# Fitting a minibinder to a CinA family protein

A glycine, the one amino acid without a side chain, lies near the end of a strand in the CinA family protein of *Corynebacterium variabile* and offers its backbone to a 67-residue minibinder. All structures and binding outcomes here are computed, and none is measured.

The target, possibly one domain of the protein: VGGGAGEFGLVSRRRRELPDPVKQDLLGVAPGPVISREAVTAMVEGVCRLTGAEPAVAVSGSAGPHEQEGQPAGTVWIAVSVDHRVRSEKKHCDGEPEEVLVATEKRALEFLVEEMEREARQ

The starting binder: VAIVINDFFPGSPEGLERARERVEALAEDPDVDRVAAVFEEDEEGNPRRAEYVVEASREGVRRLLEE

Predicted structure:
Amino acid sequence: VGGGAGEFGLVSRRRRELPDPVKQDLLGVAPGPVISREAVTAMVEGVCRLTGAEPAVAVSGSAGPHEQEGQPAGTVWIAVSVDHRVRSEKKHCDGEPEEVLVATEKRALEFLVEEMEREARQ
Amino acid sequence: VAIVINDFFPGSPEGLERARERVEALAEDPDVDRVAAVFEEDEEGNPRRAEYVVEASREGVRRLLEE
């Protein structure tokens, strides 16, 4: 095993049954471009399968400062799964990497809430 | 139960540190039920990917959004 596999053991004291979803390929995301609609869709579907829980939201993107996979820094895909329906969107976030992270998390939560609200009305 | 996945490419040691700090903050957030994180490095020890999974209730997700 190459050194520095990147494992960081910080876990909430309340973690009991959450699988280690960040082990490679546990979410069913194939090698290749991960900043894409296909990848983020597979991620959200994978986490639903692994946890048995819904709703869920998944994000895949690059905070920068450098481009990733030919995509400008700040390119992000977001997918939500509510009531077994997956919706996704591509977003560009301006700013420093920290700002991109914050904006992405905010939009992901907004998108999730919007879809939960839409489902509740139908 | 809502699940939030954030799979992120930090791009630099500074980006990795920011991701680590975010995970620590989420682990202490009362609106978060669980968090698990893994950070990947390349063979040179440079950060490649930070992934974290956050579990929160529907109400917890709404409150996280307000933060």
């Amino acid at each position: 095993v190459g050194g520095g596999a990147g494992e960081f053991g910080l876990v909430s004291r309340r973690r009991r049954e959450l699988p280690d979803p960040v082990k490679q390929d546990l979410l069913g995301v194939a090698p290749g471009p991960v900043i894409s609609r296909e990848a983020v869709t597979a991620m959200v579907e994978g986490v639903c399968r692994l946890t048995g829980a819904e709703p869920a939201v998944a994000v895949s993107g690059s905070a920068g400062p450098h481009e990733q996979e030919g995509q400008p820094a700040g390119t992000v895909w977001i997918a939500v799964s509510v009531d077994h329906r997956v919706r996704s969107e591509k977003k560009h976030c301006d700013g420093e990497p920290e700002e991109v992270l914050v904006a992405t998390e905010k939009r992901a939560l907004e998108f999730l809430v919007e879809e939960m609200e839409r489902e509740a009305r139908q | 139960v809502a699940i939030v996945i954030n799979d992120f490419f930090p791009g630099s040691p500074e980006g990795l540190e920011r991701a680590r700090e975010r995970v620590e903050a989420l682990a202490e957030d009362p609106d978060v039920d669980r968090v698990a994180a893994v950070f990947e490095e390349d063979e040179e020890g440079n950060p490649r990917r930070a992934e974290y999974v956050v579990e929160a209730s529907r109400e917890g997700v709404r409150r996280l959004l307000e933060e």

The glycine is target G61, which initially shares a backbone hydrogen bond with binder F9. Nearby, binder F8 rests against target A63 and L101, while binder R18, R22 and R62 form salt bridges with target E98, E105 and E117. Each step mutates the current lead, the best design so far, and is compared with it.

## Step 1: F9I

F9I leaves predicted binding about the same, and the current lead stays. In its binder loop, F9 touches target V34 and bonds to the G61 backbone. Isoleucine makes no lasting contact and the pose shifts, suggesting that this arrangement is not essential.

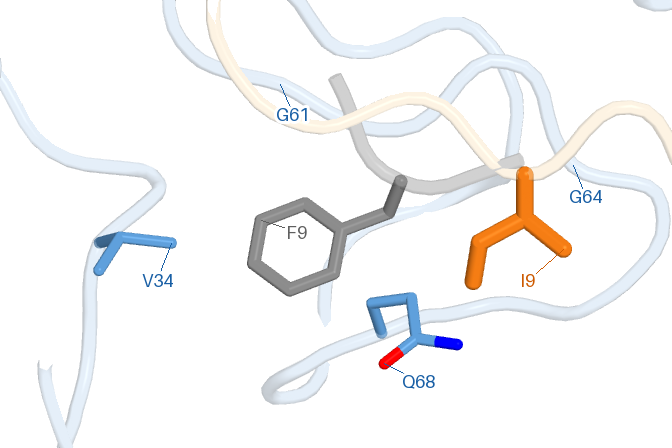
F9I near target V34, G61, G64 and Q68, with the old side chain gray, the new one orange and target residues blue. The close-ups each come from a single predicted structure, whose polar contacts are dashed; a bond that most other predictions lack is treated as absent in the text.

## Step 2: V61W

V61W is disfavored by the calculation and is dropped. Valine on the binder's second helix only grazes target L109, L112 and V113. Tryptophan suits such hydrophobic neighbors chemically but may be too bulky here, although the mutant's placement is too uncertain to tell.

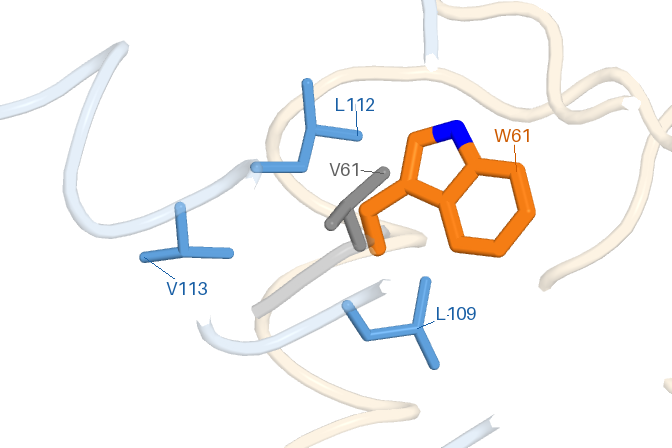
V61W beside target L109, L112 and V113.

## Step 3: F8W

F8W brings a large predicted gain and becomes the current lead. On the binder's first strand, F8 lies against target A63 and L101. In a shifted pose, W8 instead meets target V34, pairs backbones with G61 and hydrogen-bonds through its backbone to S62. Binder A2, I5 and N6 gain contacts with target V47, V59 and S60, respectively. The larger ring probably helps settle the whole strand alongside the target's.

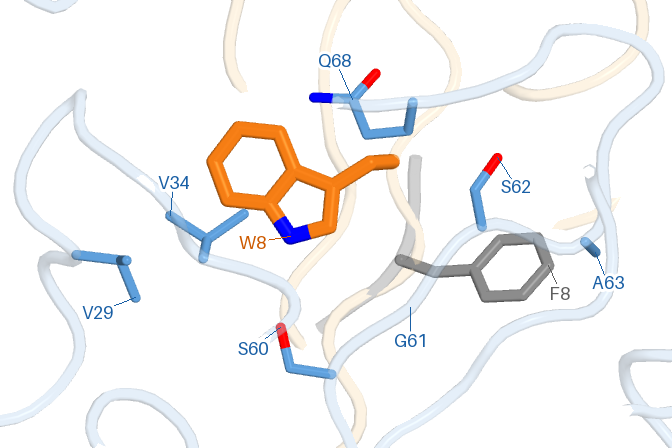
F8W among target V34, S60, G61, S62, A63 and Q68.

## Step 4: W8V + E41A

W8V + E41A causes a large predicted loss and is discarded. The pose shifts, and V8 trades tryptophan's contacts for target A63 and L101, while binder N6 loses its backbone bond to target G61. On the second strand, position 41 exchanges contact with target F8 for a backbone bond to G6. Disturbed strand pairing is a plausible cause, but neither mutation is isolated.

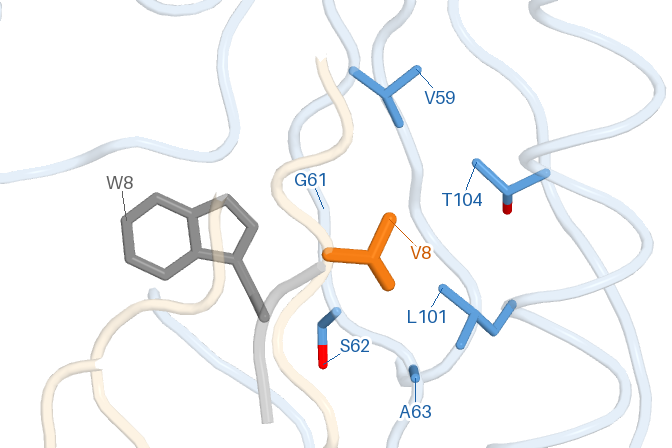
W8V, with the old binder laid onto the new pose, near target V59, G61, A63 and L101.

## Step 5: Y52H

Y52H gives a poorer predicted binder and is not kept. From the binder's third strand, Y52 hydrogen-bonds to target E105, whereas the shorter histidine holds no steady contact. The pose moves, and binder R18 leaves target P97 and E98. The tyrosine hydroxyl probably supplies reach that histidine lacks.

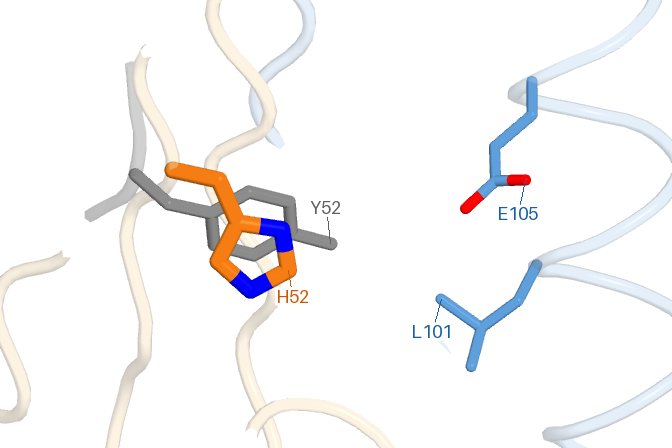
Y52H beside target L101 and E105.

## Step 6: E21R

E21R makes no appreciable difference to the prediction, so the current lead stands. On the binder's first helix, it replaces a like-charge approach to target E98 with a salt bridge. The pairing looks attractive, but exposed salt bridges often add little because water already stabilizes both charges.

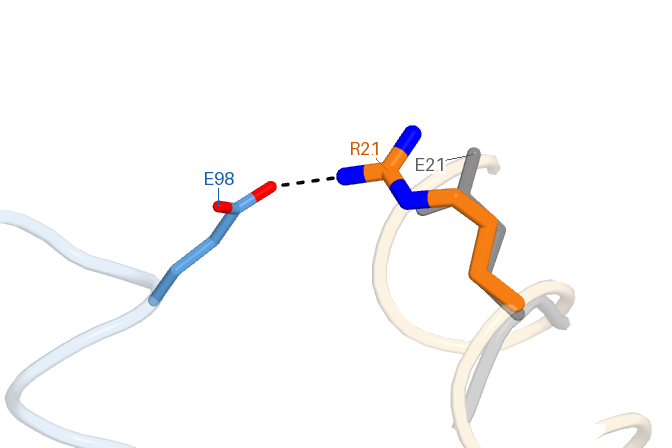
E21R near target E98.

## Step 7: A2H + N6D + L64A

The calculation strongly disfavors A2H + N6D + L64A, which is dropped. Binder A2 and N6 pair with the target backbone at P55, V57, V59 and G61, and helical L64 brushes target L109. The mutant has no reliable placement. Added bulk or charge along the paired strand may be responsible, but the effects cannot be separated.

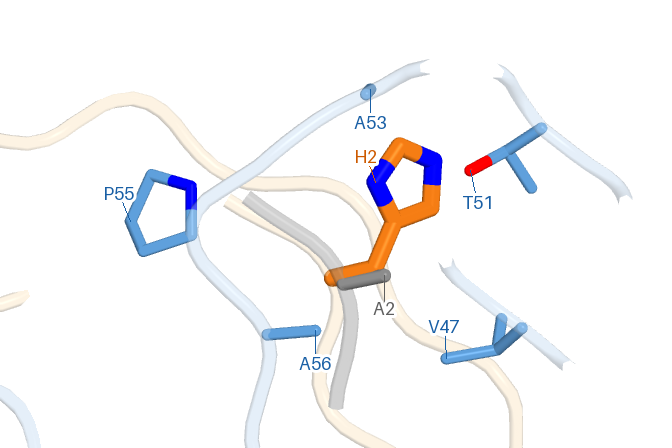
A2H near target V47, T51, P55 and A56.

## Step 8: F9P

F9P is a predicted loss and is set aside. Binder F9 has no persistent contact in the current lead, and proline adds one with target Q68. However, binder W8 loses its bond to target S62, and R18 leaves target P97 and L101. Since isoleucine was tolerated in the earlier pose, proline's constrained backbone is a likelier cause than the missing aromatic ring.

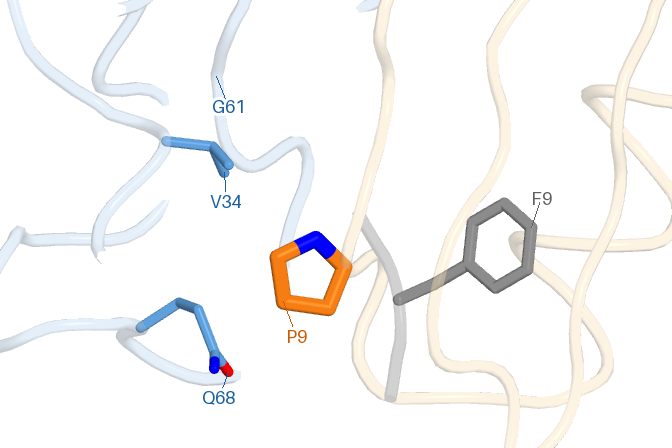
F9P near target V34, G61 and Q68.

## Step 9: E67D

With E67D the prediction hardly moves, and the current lead is retained. Neither acid at the binder's C-terminus engages the target steadily, so shortening the side chain probably matters little.

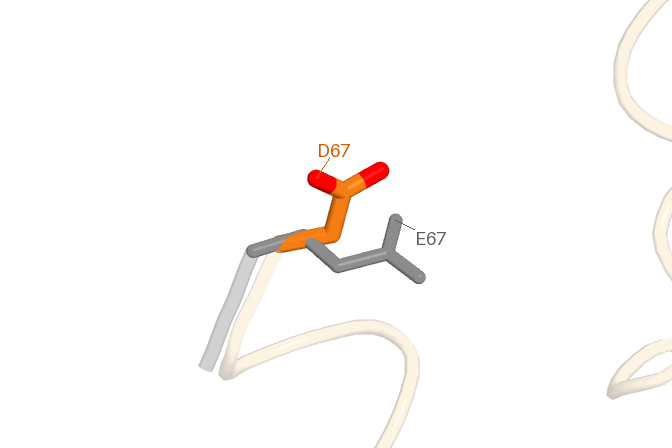
E67D, with no target residue close enough to be drawn.

## Step 10: R18E

R18E is disfavored by the calculation, and arginine stays. From the binder's first helix, R18 hydrogen-bonds to the backbone of target G64 and lies along P97, E98 and L101. Glutamate keeps only E98, itself an acid. This spot appears to suit a long, positive hydrogen-bond donor.

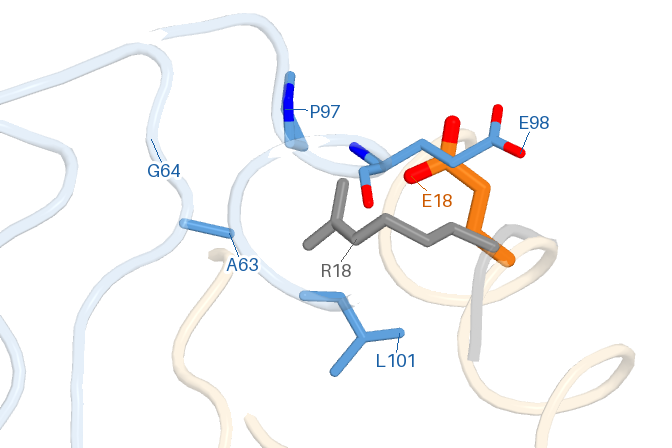
R18E among target G64, P97, E98 and L101.

## Step 11: E40G

E40G produces a large predicted loss and is rejected. E40, on the binder's second strand, touches target A5, and the mutant cannot be placed with confidence. That small contact hardly explains the result. Glycine's flexibility may weaken the binder's own sheet.

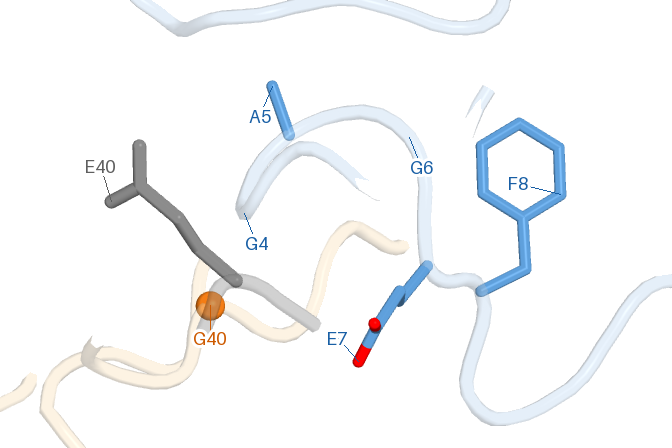
E40G beside target residues G4 through F8.

## Step 12: P10E + L64I + L65I

P10E + L64I + L65I yields a much poorer predicted binder and is not carried forward. Binder P10 touches target Q68, L64 skims L109, and L65 nestles among K106, L109, E110 and V113. No dependable pose remains. Removing proline could loosen the loop, and β-branched isoleucines suit a helix less well than leucines, but either explanation is tentative.

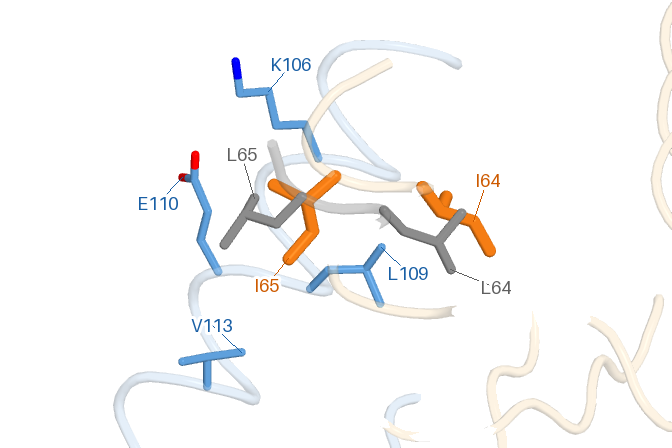
L65I and L64I beside target K106, L109, E110 and V113.

## Step 13: W8H + V61Y + R62K

A large predicted loss follows W8H + V61Y + R62K, so the current lead stays. Binder H8 preserves the backbone bonds to target G61 and S62 but leaves V34. Binder Y61 presses against target L109, L112 and V113 and adds hydrogen bonds to that helix's backbone, while K62 loses arginine's light touch on target M116 and E117. The new contacts bring no net benefit, and no single mutation can be blamed.

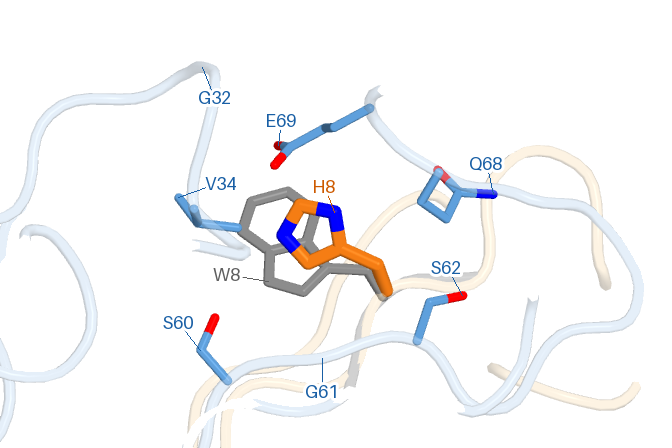
W8H near target V34, S60, G61, S62 and Q68.

## Step 14: E51R

E51R is a predicted loss and is discarded. On the binder's third strand, arginine keeps glutamate's contact with target L27 and adds a salt bridge to D25. Yet the pose shifts, pulling binder R18 off target P97 and L101, and binder E55 off T51. The new bridge may cost more elsewhere than it earns.

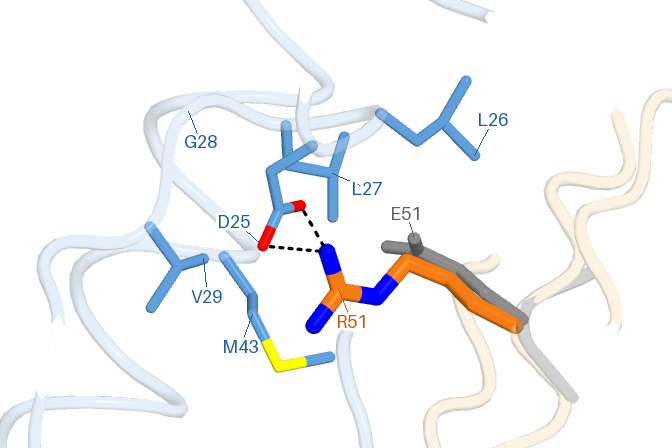
E51R near target D25, L26, L27 and M43.

## Step 15: R49Q + E51P

R49Q + E51P is heavily disfavored by the calculation and is dropped. Binder R49 has no stable target contact, E51 touches target L27, and the mutant's position is uncertain. Proline lacks a backbone NH and could disrupt the third strand, though R49Q may also contribute.

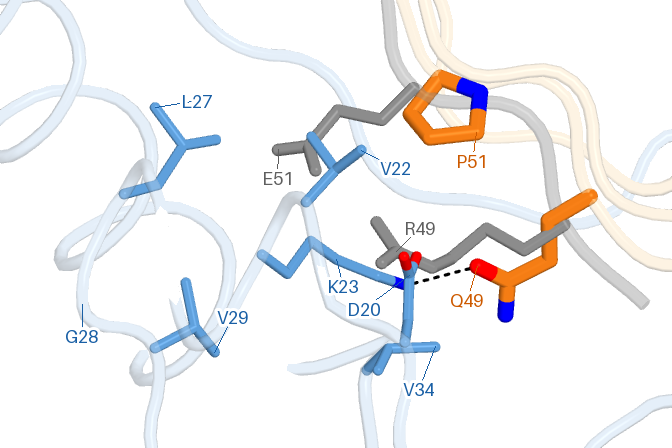
R49Q and E51P near target D20, K23 and L27.

## Step 16: V53L + L65A

V53L + L65A is a better predicted binder and becomes the current lead. On the third strand, position 53 moves from target V47 to T51. On the second helix, A65 keeps only target L109 of leucine's neighbors. The pose shifts, and binder W8 exchanges its bond to target S62 for backbone pairing with A63. Redistributing hydrophobic bulk may seat the binder better, but the credit belongs to the pair.

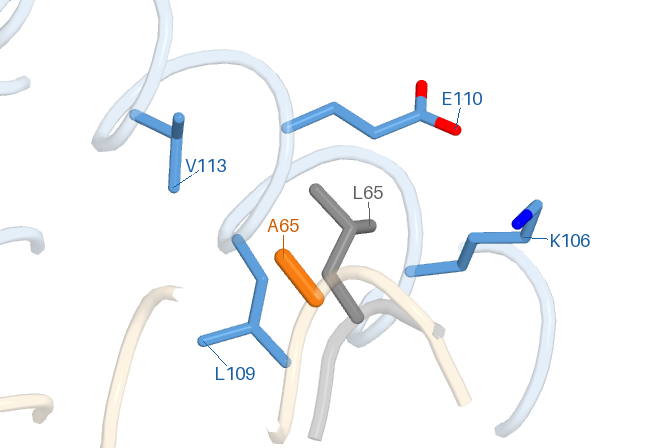
L65A beside target K106, L109, E110 and V113.

## Step 17: D7S + E21R + E67Q

D7S + E21R + E67Q is favored by the calculation, and all three mutations enter the current lead. On the first strand, D7 rests against target L101, while S7 only brushes G61, A63 and L101. Positions 21 and 67 make no steady contact before or after. The contacts do not explain the gain, although removing three acids could ease repulsion from this glutamate-rich surface.

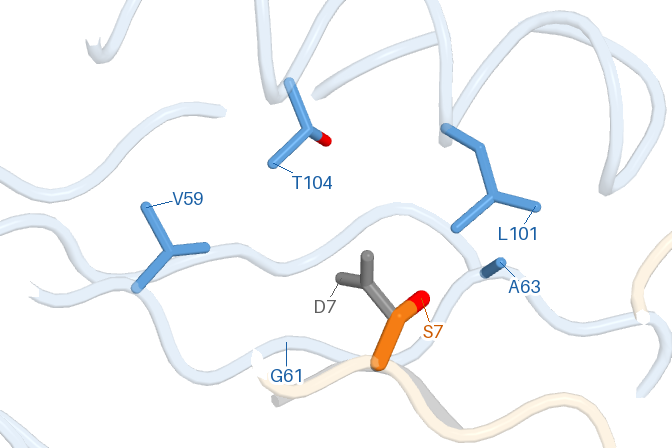
D7S near target V59, G61, A63 and L101.

## Step 18: V1M + A36E + E41Q

V1M + A36E + E41Q leads to a large predicted loss and is rejected. Binder M1 keeps target P55 and adds M116. On the second strand, position 36 moves from target F8 to R15, and Q41 loses glutamate's contact with target R13 and backbone bond to R16. The pose shifts. Losing the acid beside this arginine-rich loop may matter, but it is not tested alone.

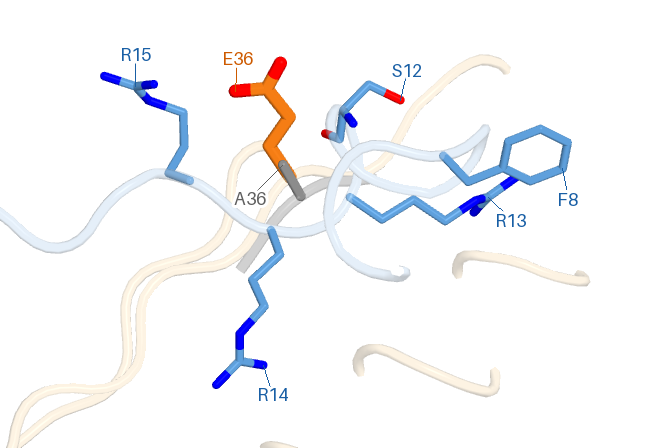
A36E near target F8, R13, R14 and R15.

## Step 19: L16A + A36E + R48Y

L16A + A36E + R48Y is neutral in the calculation and is not adopted. Binder position 16 holds no steady contact either way, E36 leaves target F8 and just reaches G9, and Y48 loses arginine's slight contact with target R16. Tolerance of A36E here suggests that it does not by itself explain the previous loss.

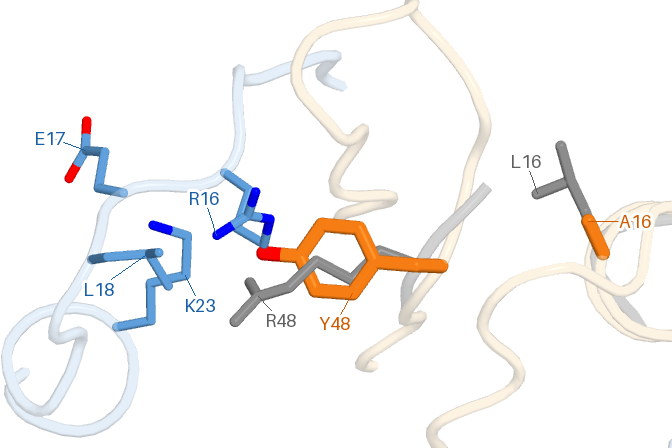
R48Y and L16A near target R16, E17, L18 and K23.

## The resulting design

The best design comes from step 17 and carries D7S + F8W + E21R + V53L + L65A + E67Q. It is a far better predicted binder than the start, and its interface is modelled with confidence.

Its sequence: VAIVINSWFPGSPEGLERARRRVEALAEDPDVDRVAAVFEEDEEGNPRRAEYLVEASREGVRRLAEQ

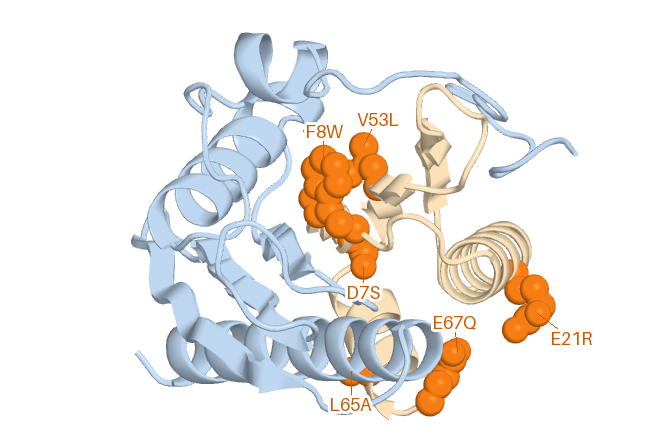
The whole final complex, with the target pale blue, the binder pale orange and side chains that differ from the start as orange spheres.

## What this target wants

The predictions favor a binder strand that pairs through A2, V4, N6 and W8 with the target backbone from P55 to A63. Hydrophobic side chains at binder positions 2 to 5 cover target M43, V47, V57, V59 and L109. Tryptophan at position 8, against target V34 and Q68, is the best-supported single choice.

Facing the target helix, the models favor a long, positive R18 beside target E98 and L101, and a Y52 hydroxyl that reaches target E105. Binder R22, R58 and R62 form salt bridges with target E105, E119 and E117, though none is tested alone. Compact V61 and A65 sit against target L112 and L109. Leucine at 53 is favored together with A65, as is the joint removal of acids at 7, 21 and 67.

The calculations argue against an acid at binder position 18, tryptophan at 61, proline at 9, glycine at 40 and arginine at 51. They also give no reason to add a salt bridge for its own sake, since a new contact can disturb the fit of the rest of the binder.